# Reading a nanobody interface on an FCD domain-containing protein

The starting design is a 123-residue nanobody that sits against a mostly helical surface of its target, an FCD domain-containing protein. All structures and binding effects described here are predicted by computation; none is measured at the bench.

Target sequence: MTADLRRSLLELHRLLLDHQRRQVERISGRMSAAELLQAATEDLRFSWITELFGPIAALDAAHHDGDEAAAERATEQLRALLLEPDPEGGFGRRYLQVLQEEPAVVLVHRDVTAALR

Starting nanobody: AVQLQASGGGFVQPGGSLRLSCAASGFLPGIMYMGWFRQAPGKEREFVSAIILLGGSAYYADSVKGRFTISRDNSKNTVYLQMNSLRAEDTATYYCAAKEFRDVNSPRAKDYWGQGTQVTVSS

Folding the sequences together gives this model.
């Protein structure tokens, strides 16, 4: 994983967490840092974002181990999620909505998808 | 599996500093963050600080923000908590933790905990 791709993927994930945090906070009031981190790992309202984090972590692990087959598998998972998001899928439906609402996410999406192609 | 070894606790005067270390043994696939929790006698365990392993974004409880700094040594799978301007209310057993992320194919996140290290702030 190139340093530019890694940086862009991690920024994308951060922006999605911030977006989801704001959605929950509109309804339920301020989330503490502890509550956000617990939700990002365990809360179903955040699980669609975890679908992105998993392949990022797998790609980073594959790169660390020099496991080219695992790296290609993780990269293909990222391409499937980000190049052609499924509007009926758990991640894709929410992600496409965020792209309509968040200009900062659109900019990072462009960088990530250019690097994935 | 992940094993966590915490160290660096001790006795310190108010206003002093300590640095806690948490070394992770094993490879950490699927771990989203590592961090610190603390528990004083008679109180519930509370979050102190955490760092997301990929990217290094750091999070802090309000009570320690500006005084504590969490960081990671990427080459050693070790997380550090630099605790400055210590106060009596920081006295507690500090626990290192690692948290897996949950995805749709693995509906249960797993928590890993180290043994506690005692921090005592007293004049």
């Amino acid at each position: 994983m190139t340093a530019d791709l890694r940086r862009s993927l991690l920024e994308l994930h951060r922006l999605l967490l911030d977006h989801q945090r704001r959605q929950v906070e509109r309804i339920s009031g301020r989330m503490s840092a502890a509550e956000l981190l617990q939700a990002a790992t365990e809360d179903l309202r955040f699980s669609w974002i975890t679908e992105l984090f998993g392949p990022i972590a797998a790609l980073d692990a594959a790169h660390h181990d020099g496991d080219e087959a695992a790296a290609e598998r993780a990269t293909e998972q990222l391409r499937a999620l980000l190049l052609e998001p499924d509007p009926e899928g758990g991640f894709g439906r929410r992600y496409l909505q965020v792209l309509q609402e968040e200009p900062a996410v659109v900019l990072v999406h462009r960088d990530v998808t250019a690097a994935l192609r | 599996a992940v094993q966590l070894q915490a160290s660096g606790g001790g006795f310190v005067q108010p206003g002093g500093s300590l640095r806690l270390s948490c070394a992770a043994s094993g490879f950490l696939p699927g771990i989203m963050y590592m961090g610190w929790f603390r528990q004083a006698p008679g109180k519930e365990r509370e979050f102190v600080s955490a760092i997301i392993l990929l990217g290094g974004s750091a999070y802090y409880a309000d009570s320690v923000k500006g005084r504590f700094t969490i960081s990671r040594d990427n080459s050693k799978n070790t997380v550090y908590l630099q605790m400055n301007s210590l106060r009596a209310e920081d006295t507690a057993t500090y626990y290192c933790a690692a948290k897996e992320f949950r995805d749709v194919n693995s509906p249960r996140a797993k928590d890993y905990w180290g043994q506690g290290t005692q921090v005592t702030v007293s004049s």

Residues are numbered sequentially along each chain, not by an antibody scheme.

The nanobody gathers Tyr33 from CDR1, Phe47 from the framework, and Ile52 and Tyr59 from CDR2 around target Leu37. Its Met32, Leu54 and Phe101 meet at a second hydrophobic residue, target Phe53. In CDR3, Lys99 rests on target Thr41, and Arg102 makes a backbone-to-backbone hydrogen bond with that same threonine. Binder Asp62 forms a salt bridge with target Arg30, while binder Asp111 lies near the like-charged target Glu42.

## Step 1: Tyr59Pro

Tyr59Pro in CDR2 ranks lower than the starting design and is dropped. The tyrosine lies against target Ala33 and Leu37, whereas the proline variant cannot be placed reliably on the target. Proline removes the aromatic surface and restricts the backbone, and either could account for the loss.

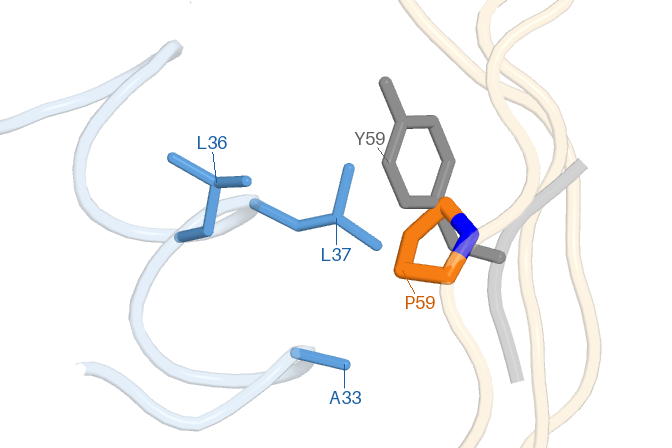
Tyr59Pro, with the old side chain in gray, the new one in orange, and target Ala33, Leu36 and Leu37 in blue. Each close-up shows one of several predicted models, with close polar atoms joined by dashes; the text goes by what most predictions agree on, which may be fewer bonds.

## Step 2: Ala109Lys

With Ala109Lys in CDR3, predicted binding is about the same, so the starting design stays. The alanine only grazes target Thr41 and Glu42. A lysine could in principle pair with the glutamate, but this one finds no lasting contact.

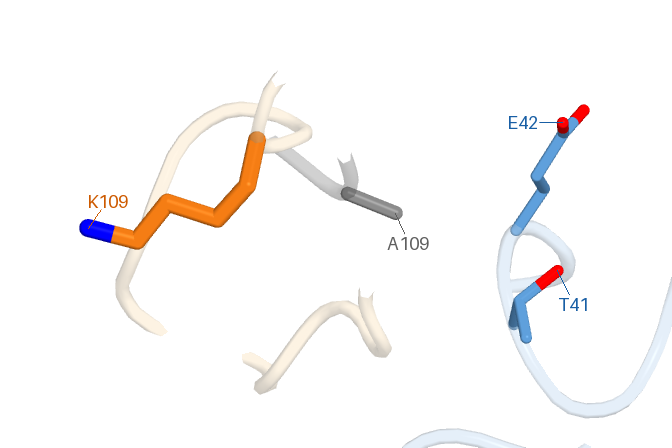
Ala109Lys beside target Thr41 and Glu42.

## Step 3: Met32Phe and Val104Arg

Together, Met32Phe in CDR1 and Val104Arg in CDR3 are predicted to improve binding, and both are carried forward. Phe32 keeps the methionine's contacts with target Ala40, Thr41 and Phe53 and also reaches His13. Neither valine nor arginine at binder position 104 touches the target consistently here.

Elsewhere, binder Tyr59 picks up target Leu36, binder Lys99 hydrogen-bonds to target Gln38, and the backbone of binder Ala109 bonds to target Glu42, which is no longer close to binder Asp111. A better aromatic fit at position 32 is the tempting explanation, but the two mutations are not tested separately.

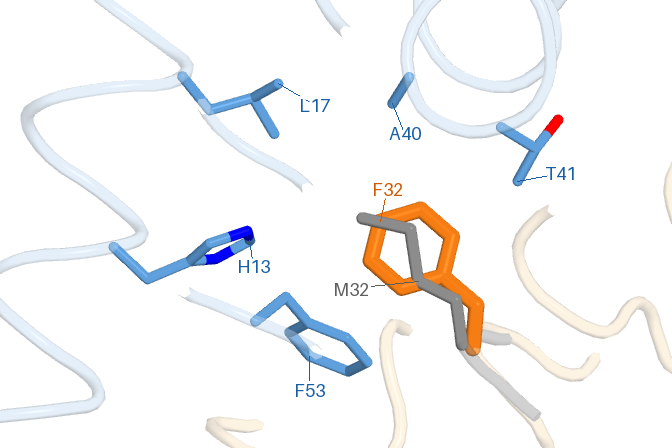
Met32Phe among target His13, Leu17, Ala40, Thr41 and Phe53.

## Step 4: Phe32Met and Gly55Arg

Combining Phe32Met with Gly55Arg in CDR2 makes predicted binding far weaker than in the best design so far, and neither is kept. The variant gives up the ring that reaches target His13 and puts a long, charged side chain where glycine just brushes target Leu10. No dependable bound structure emerges, so the cause stays unresolved.

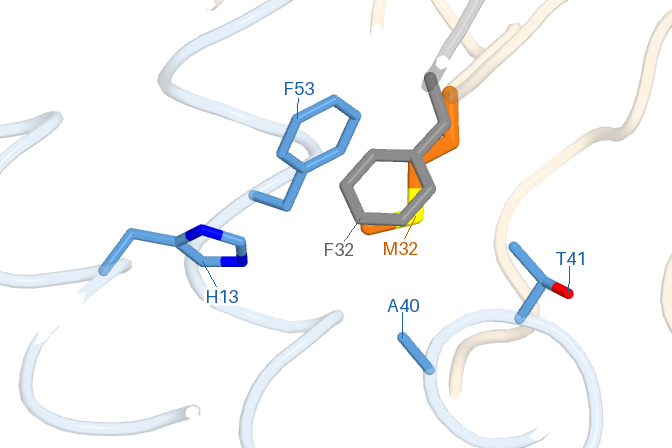
Phe32Met with target His13, Ala40, Thr41 and Phe53.

## Step 5: Phe32Ile and Lys99Gln

The pair Phe32Ile and Lys99Gln ranks far lower and is discarded. Before the change, binder Lys99 hydrogen-bonds to target Gln38, leans on Thr41 and forms a salt bridge with Glu42. Glutamine cannot supply that charge, and branched isoleucine lacks the flat face of Phe32. Both losses are plausible causes, though the variant's position is too uncertain to read new contacts.

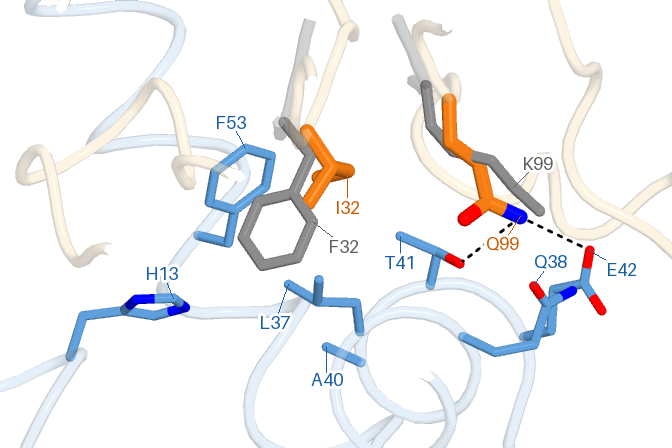
Phe32Ile and Lys99Gln with target His13, Gln38, Thr41, Glu42 and Phe53.

## Step 6: Phe101Pro

Phe101Pro in CDR3 outperforms the best design so far by a wide margin in silico and is carried forward. The phenylalanine lies on target Thr50, Phe53 and Gly54; proline keeps Thr50 and Phe53 and exchanges Gly54 for Thr41. Binder Ala109 now packs against target Glu42 instead of hydrogen-bonding to it, and binder Asp111 is again near that glutamate. Those side effects hardly look helpful, so the likelier reason is that a compact residue lets the loop seat better.

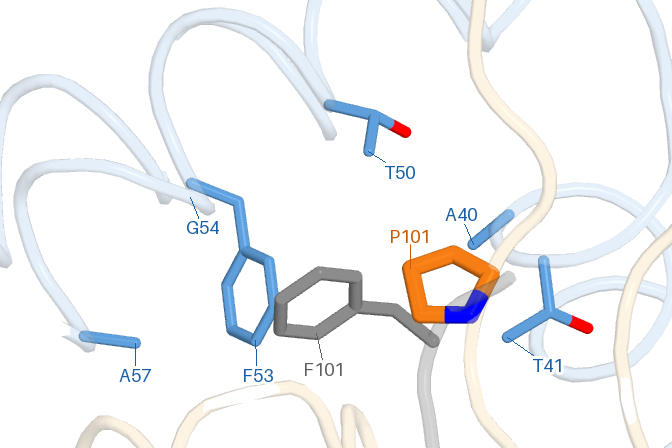
Phe101Pro against target Thr41, Thr50, Phe53 and Gly54.

## Step 7: Tyr33Val and Gly55Met

A variant with Tyr33Val and Gly55Met is predicted to bind more weakly and is set aside. Valine retains target Leu37 but loses the tyrosine's contact with Thr41. Methionine spreads across target Leu10, His13 and Arg14, and binder Leu54 gains target Asp60. The added contacts evidently do not offset whatever the pair costs.

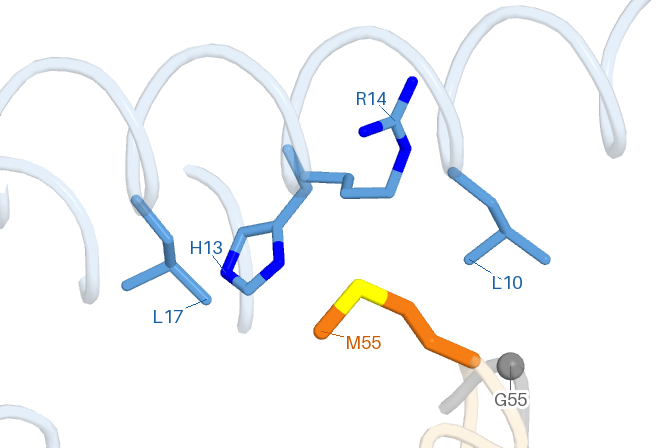
Gly55Met near target Leu10, His13, Arg14 and Leu17.

## Step 8: Gly55Ser

Gly55Ser ranks about level with the best design so far, and glycine stays. Serine, like glycine, scarcely meets target Leu10. Next door, binder Leu54 gains a backbone hydrogen bond to target Arg6 and a contact with Asp60, while binder Ile52 comes off target Leu37. These shifts may simply cancel.

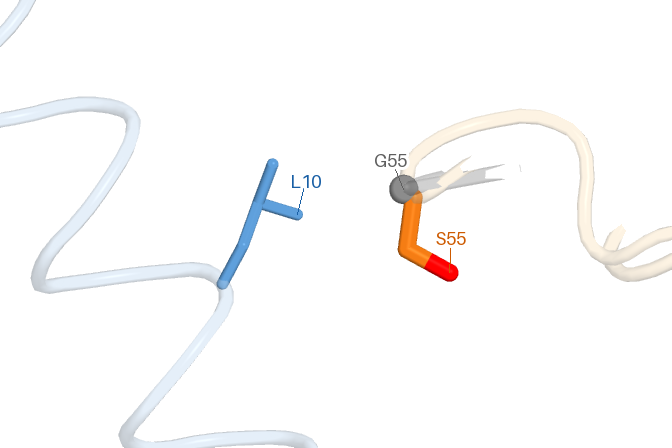
Gly55Ser next to target Leu10.

## Step 9: Tyr33Ile and Arg102Trp

Introducing Tyr33Ile with Arg102Trp is predicted to impair binding severely, so both are dropped. Binder Arg102 has been lying along target Glu42 and Leu44 while its backbone bonds to Thr41. The variant has no trustworthy placement. Isoleucine may fall short of the tyrosine's reach, or the rigid indole may fit poorly where a flexible chain lay.

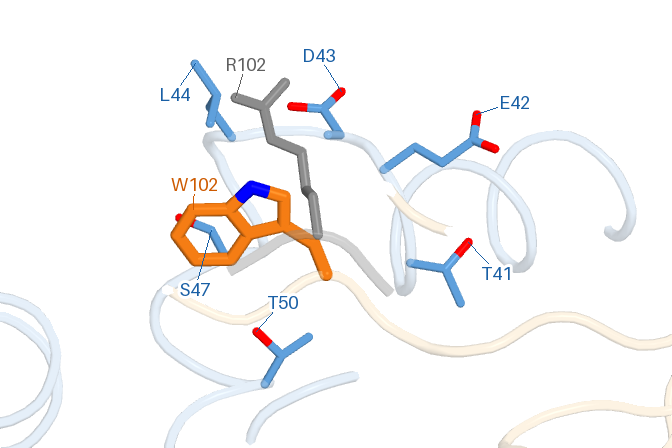
Arg102Trp with target Thr41, Glu42, Asp43, Leu44, Ser47 and Thr50.

## Step 10: Gly30Leu and Phe32Trp

Predicted binding is much weaker with Gly30Leu and Phe32Trp in CDR1, and the pair is not kept. Binder Gly30 only skims target Phe53, while Phe32 already fits among target His13, Ala40, Thr41 and Phe53. Enlarging both may overcrowd this patch, but the complex is too poorly defined to show it.

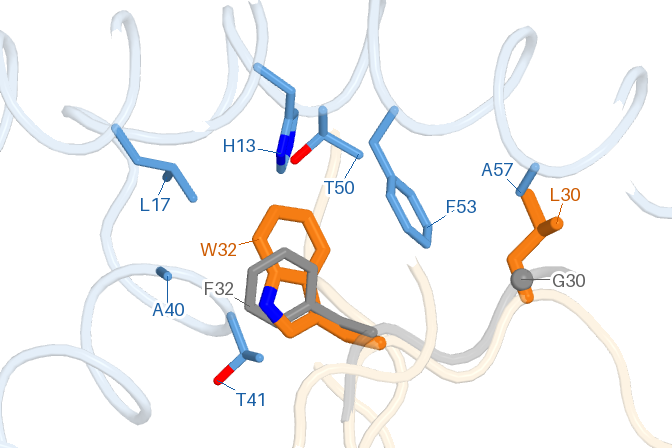
Gly30Leu and Phe32Trp around target His13, Ala40, Thr41 and Phe53.

## Step 11: Tyr33Val

On its own, Tyr33Val underperforms in silico, and tyrosine stays. Valine again holds target Leu37 and loses Thr41, which suggests that this position needs a side chain long enough to span both. This mutation could thus explain the decline in step 7 without any harm from Gly55Met.

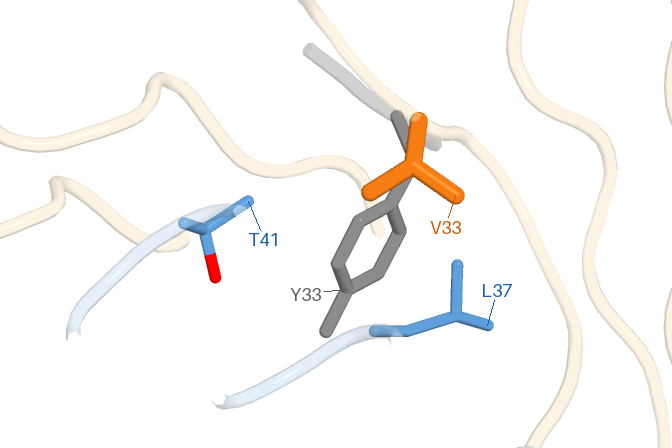
Tyr33Val facing target Leu37 and Thr41.

## Step 12: Pro101Ala

Pro101Ala leaves predicted binding essentially unchanged, and proline is retained. Alanine keeps target Thr41 and Thr50 but lets go of Phe53, and binder Asp111 is no longer close to target Glu42. Since alanine does about as well, the gain in step 6 probably owes more to removing the bulky phenylalanine than to proline's rigidity.

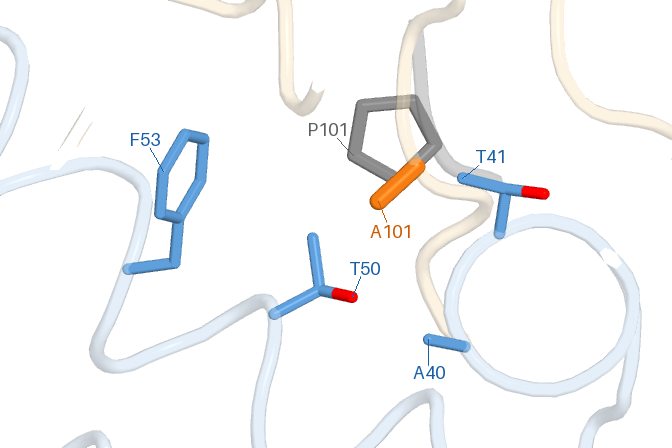
Pro101Ala with target Ala40, Thr41, Thr50 and Phe53.

## Step 13: Ala109Ser

The Ala109Ser variant ranks about the same and is not adopted. It trades the alanine's packing against target Thr41 and Glu42 for a hydrogen bond to Glu42. Such a bond competes with water, which may be why it brings no net benefit.

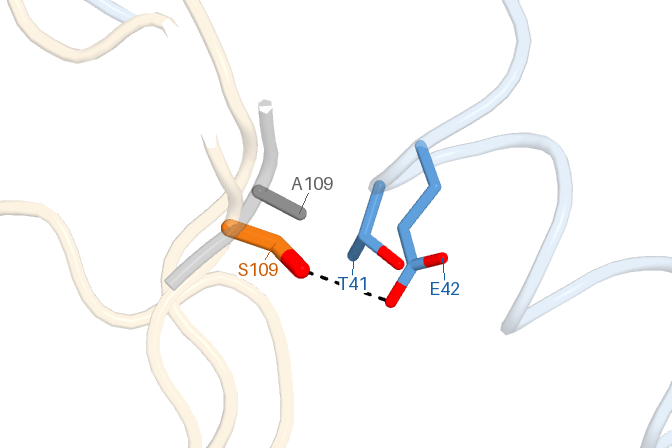
Ala109Ser alongside target Thr41 and Glu42.

## Step 14: Gly30Ser

With Gly30Ser, the nanobody is predicted to bind far more tightly, and this becomes the best design so far. The contacts do not explain it: serine, like glycine, makes only glancing contact with target Phe53. Replacing a flexible glycine might steady CDR1, but that is conjecture.

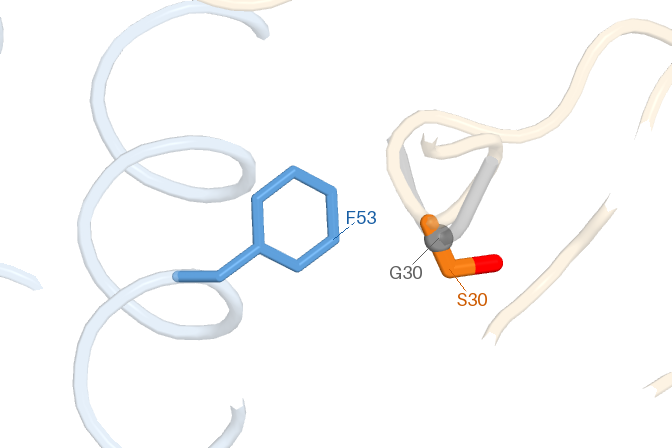
Gly30Ser near target Phe53.

## Step 15: Phe32Met and Arg102Met

Phe32Met paired with Arg102Met ranks far lower, and neither is carried forward. Met32 loses target His13. Met102 preserves the backbone bond to target Thr41 and the packing against Glu42 and Leu44, and adds a backbone bond to Thr50, but it loses the arginine's hydrogen bond to the Glu42 backbone. Binder Lys99 also stops packing against target Thr41 and Glu42, and binder Phe47 leaves target Ala33. The interface seems to loosen broadly, and the blame cannot be divided between the mutations.

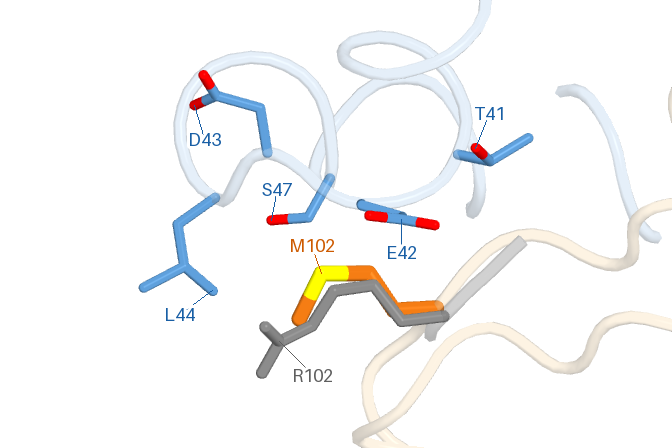
Arg102Met beside target Thr41, Glu42, Asp43, Leu44 and Ser47.

## Step 16: Tyr59Met and Lys99Tyr

The combination of Tyr59Met and Lys99Tyr underperforms badly in silico and is discarded. Met59 keeps target Ala33 and Leu37 but loses Leu36. Tyr99 hardly reaches target Thr41, and the lysine's hydrogen bond to Gln38 and salt bridge with Glu42 are gone. Either set of losses could matter, and separating binder Asp111 from target Glu42 does not rescue the pair.

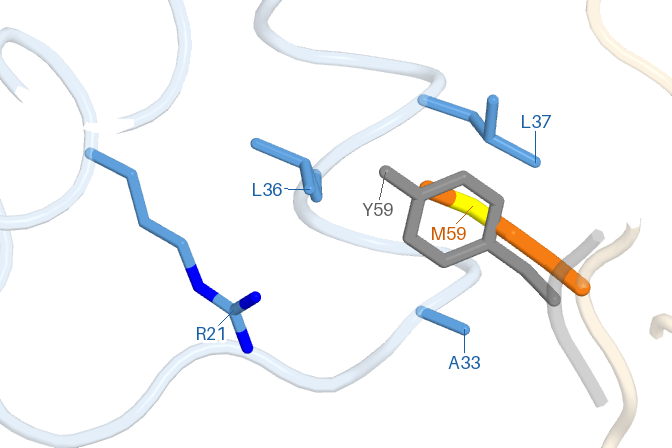
Tyr59Met with target Arg21, Ala33, Leu36 and Leu37.

## Step 17: Tyr59Trp

Tyr59Trp is predicted to impair binding, so tyrosine remains. Tryptophan covers the same target residues, Ala33, Leu36 and Leu37, but binder Phe47 loses its contact with target Ala33. The larger ring may disturb the packing around it.

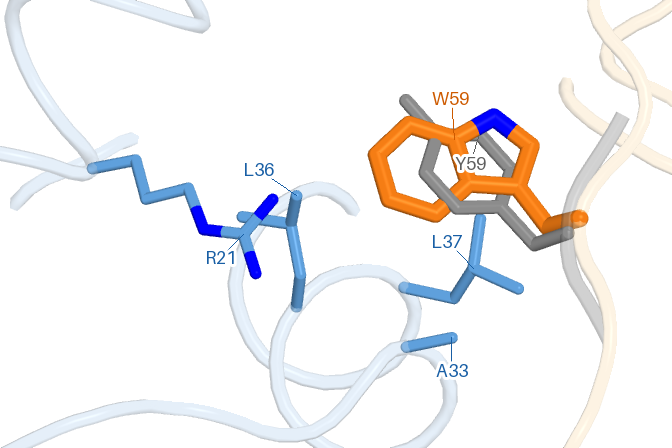
Tyr59Trp against target Arg21, Ala33, Leu36 and Leu37.

## The final design and what the target wants

The best design overall comes from step 14. It carries Gly30Ser, Met32Phe, Phe101Pro and Val104Arg, its interface is modelled with confidence, and its predicted binding is far stronger than that of the start.

Final nanobody: AVQLQASGGGFVQPGGSLRLSCAASGFLPSIFYMGWFRQAPGKEREFVSAIILLGGSAYYADSVKGRFTISRDNSKNTVYLQMNSLRAEDTATYYCAAKEPRDRNSPRAKDYWGQGTQVTVSS

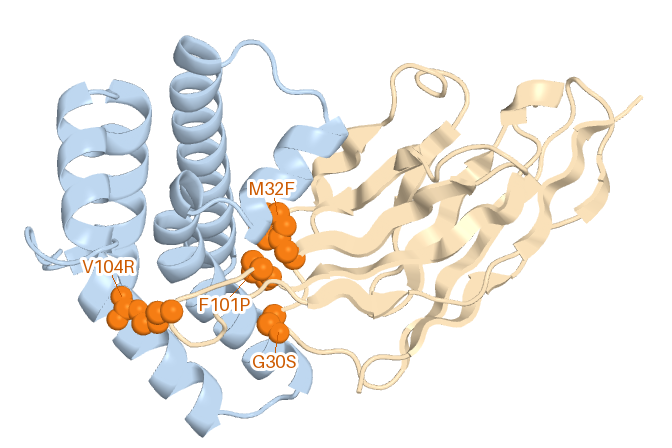
The whole final complex, with the target in pale blue, the binder in pale orange, and side chains that differ from the start as orange spheres.

The predictions favor aromatic side chains of moderate size on the target's hydrophobic patches. Binder Phe32 spans target His13, Ala40, Thr41 and Phe53, with binder Leu54 packing nearby. Around target Leu37, binder Tyr33 and Tyr59 work alongside Phe47 and Ile52. Single mutations support both tyrosines, whereas the case for Phe32 rests on paired changes.

In CDR3, the predictions favor a small residue at position 101, either proline or alanine. They also point to keeping Lys99 and Arg102 for their polar bonds to target Gln38, Thr41 and Glu42, although neither is tested alone. Binder Arg104 forms a salt bridge with target Glu51 in the final model, but its own contribution is unknown. In CDR1, serine is strongly preferred to glycine at position 30, for reasons the contacts do not reveal.

Binder position 109 tolerates lysine or serine, and position 55 tolerates serine, without predicted gain. The changes to avoid, by these predictions, are a bulky ring at 101, a short branched residue at 33, proline or tryptophan at 59 and, more tentatively, any replacement of Phe32, Lys99 or Arg102.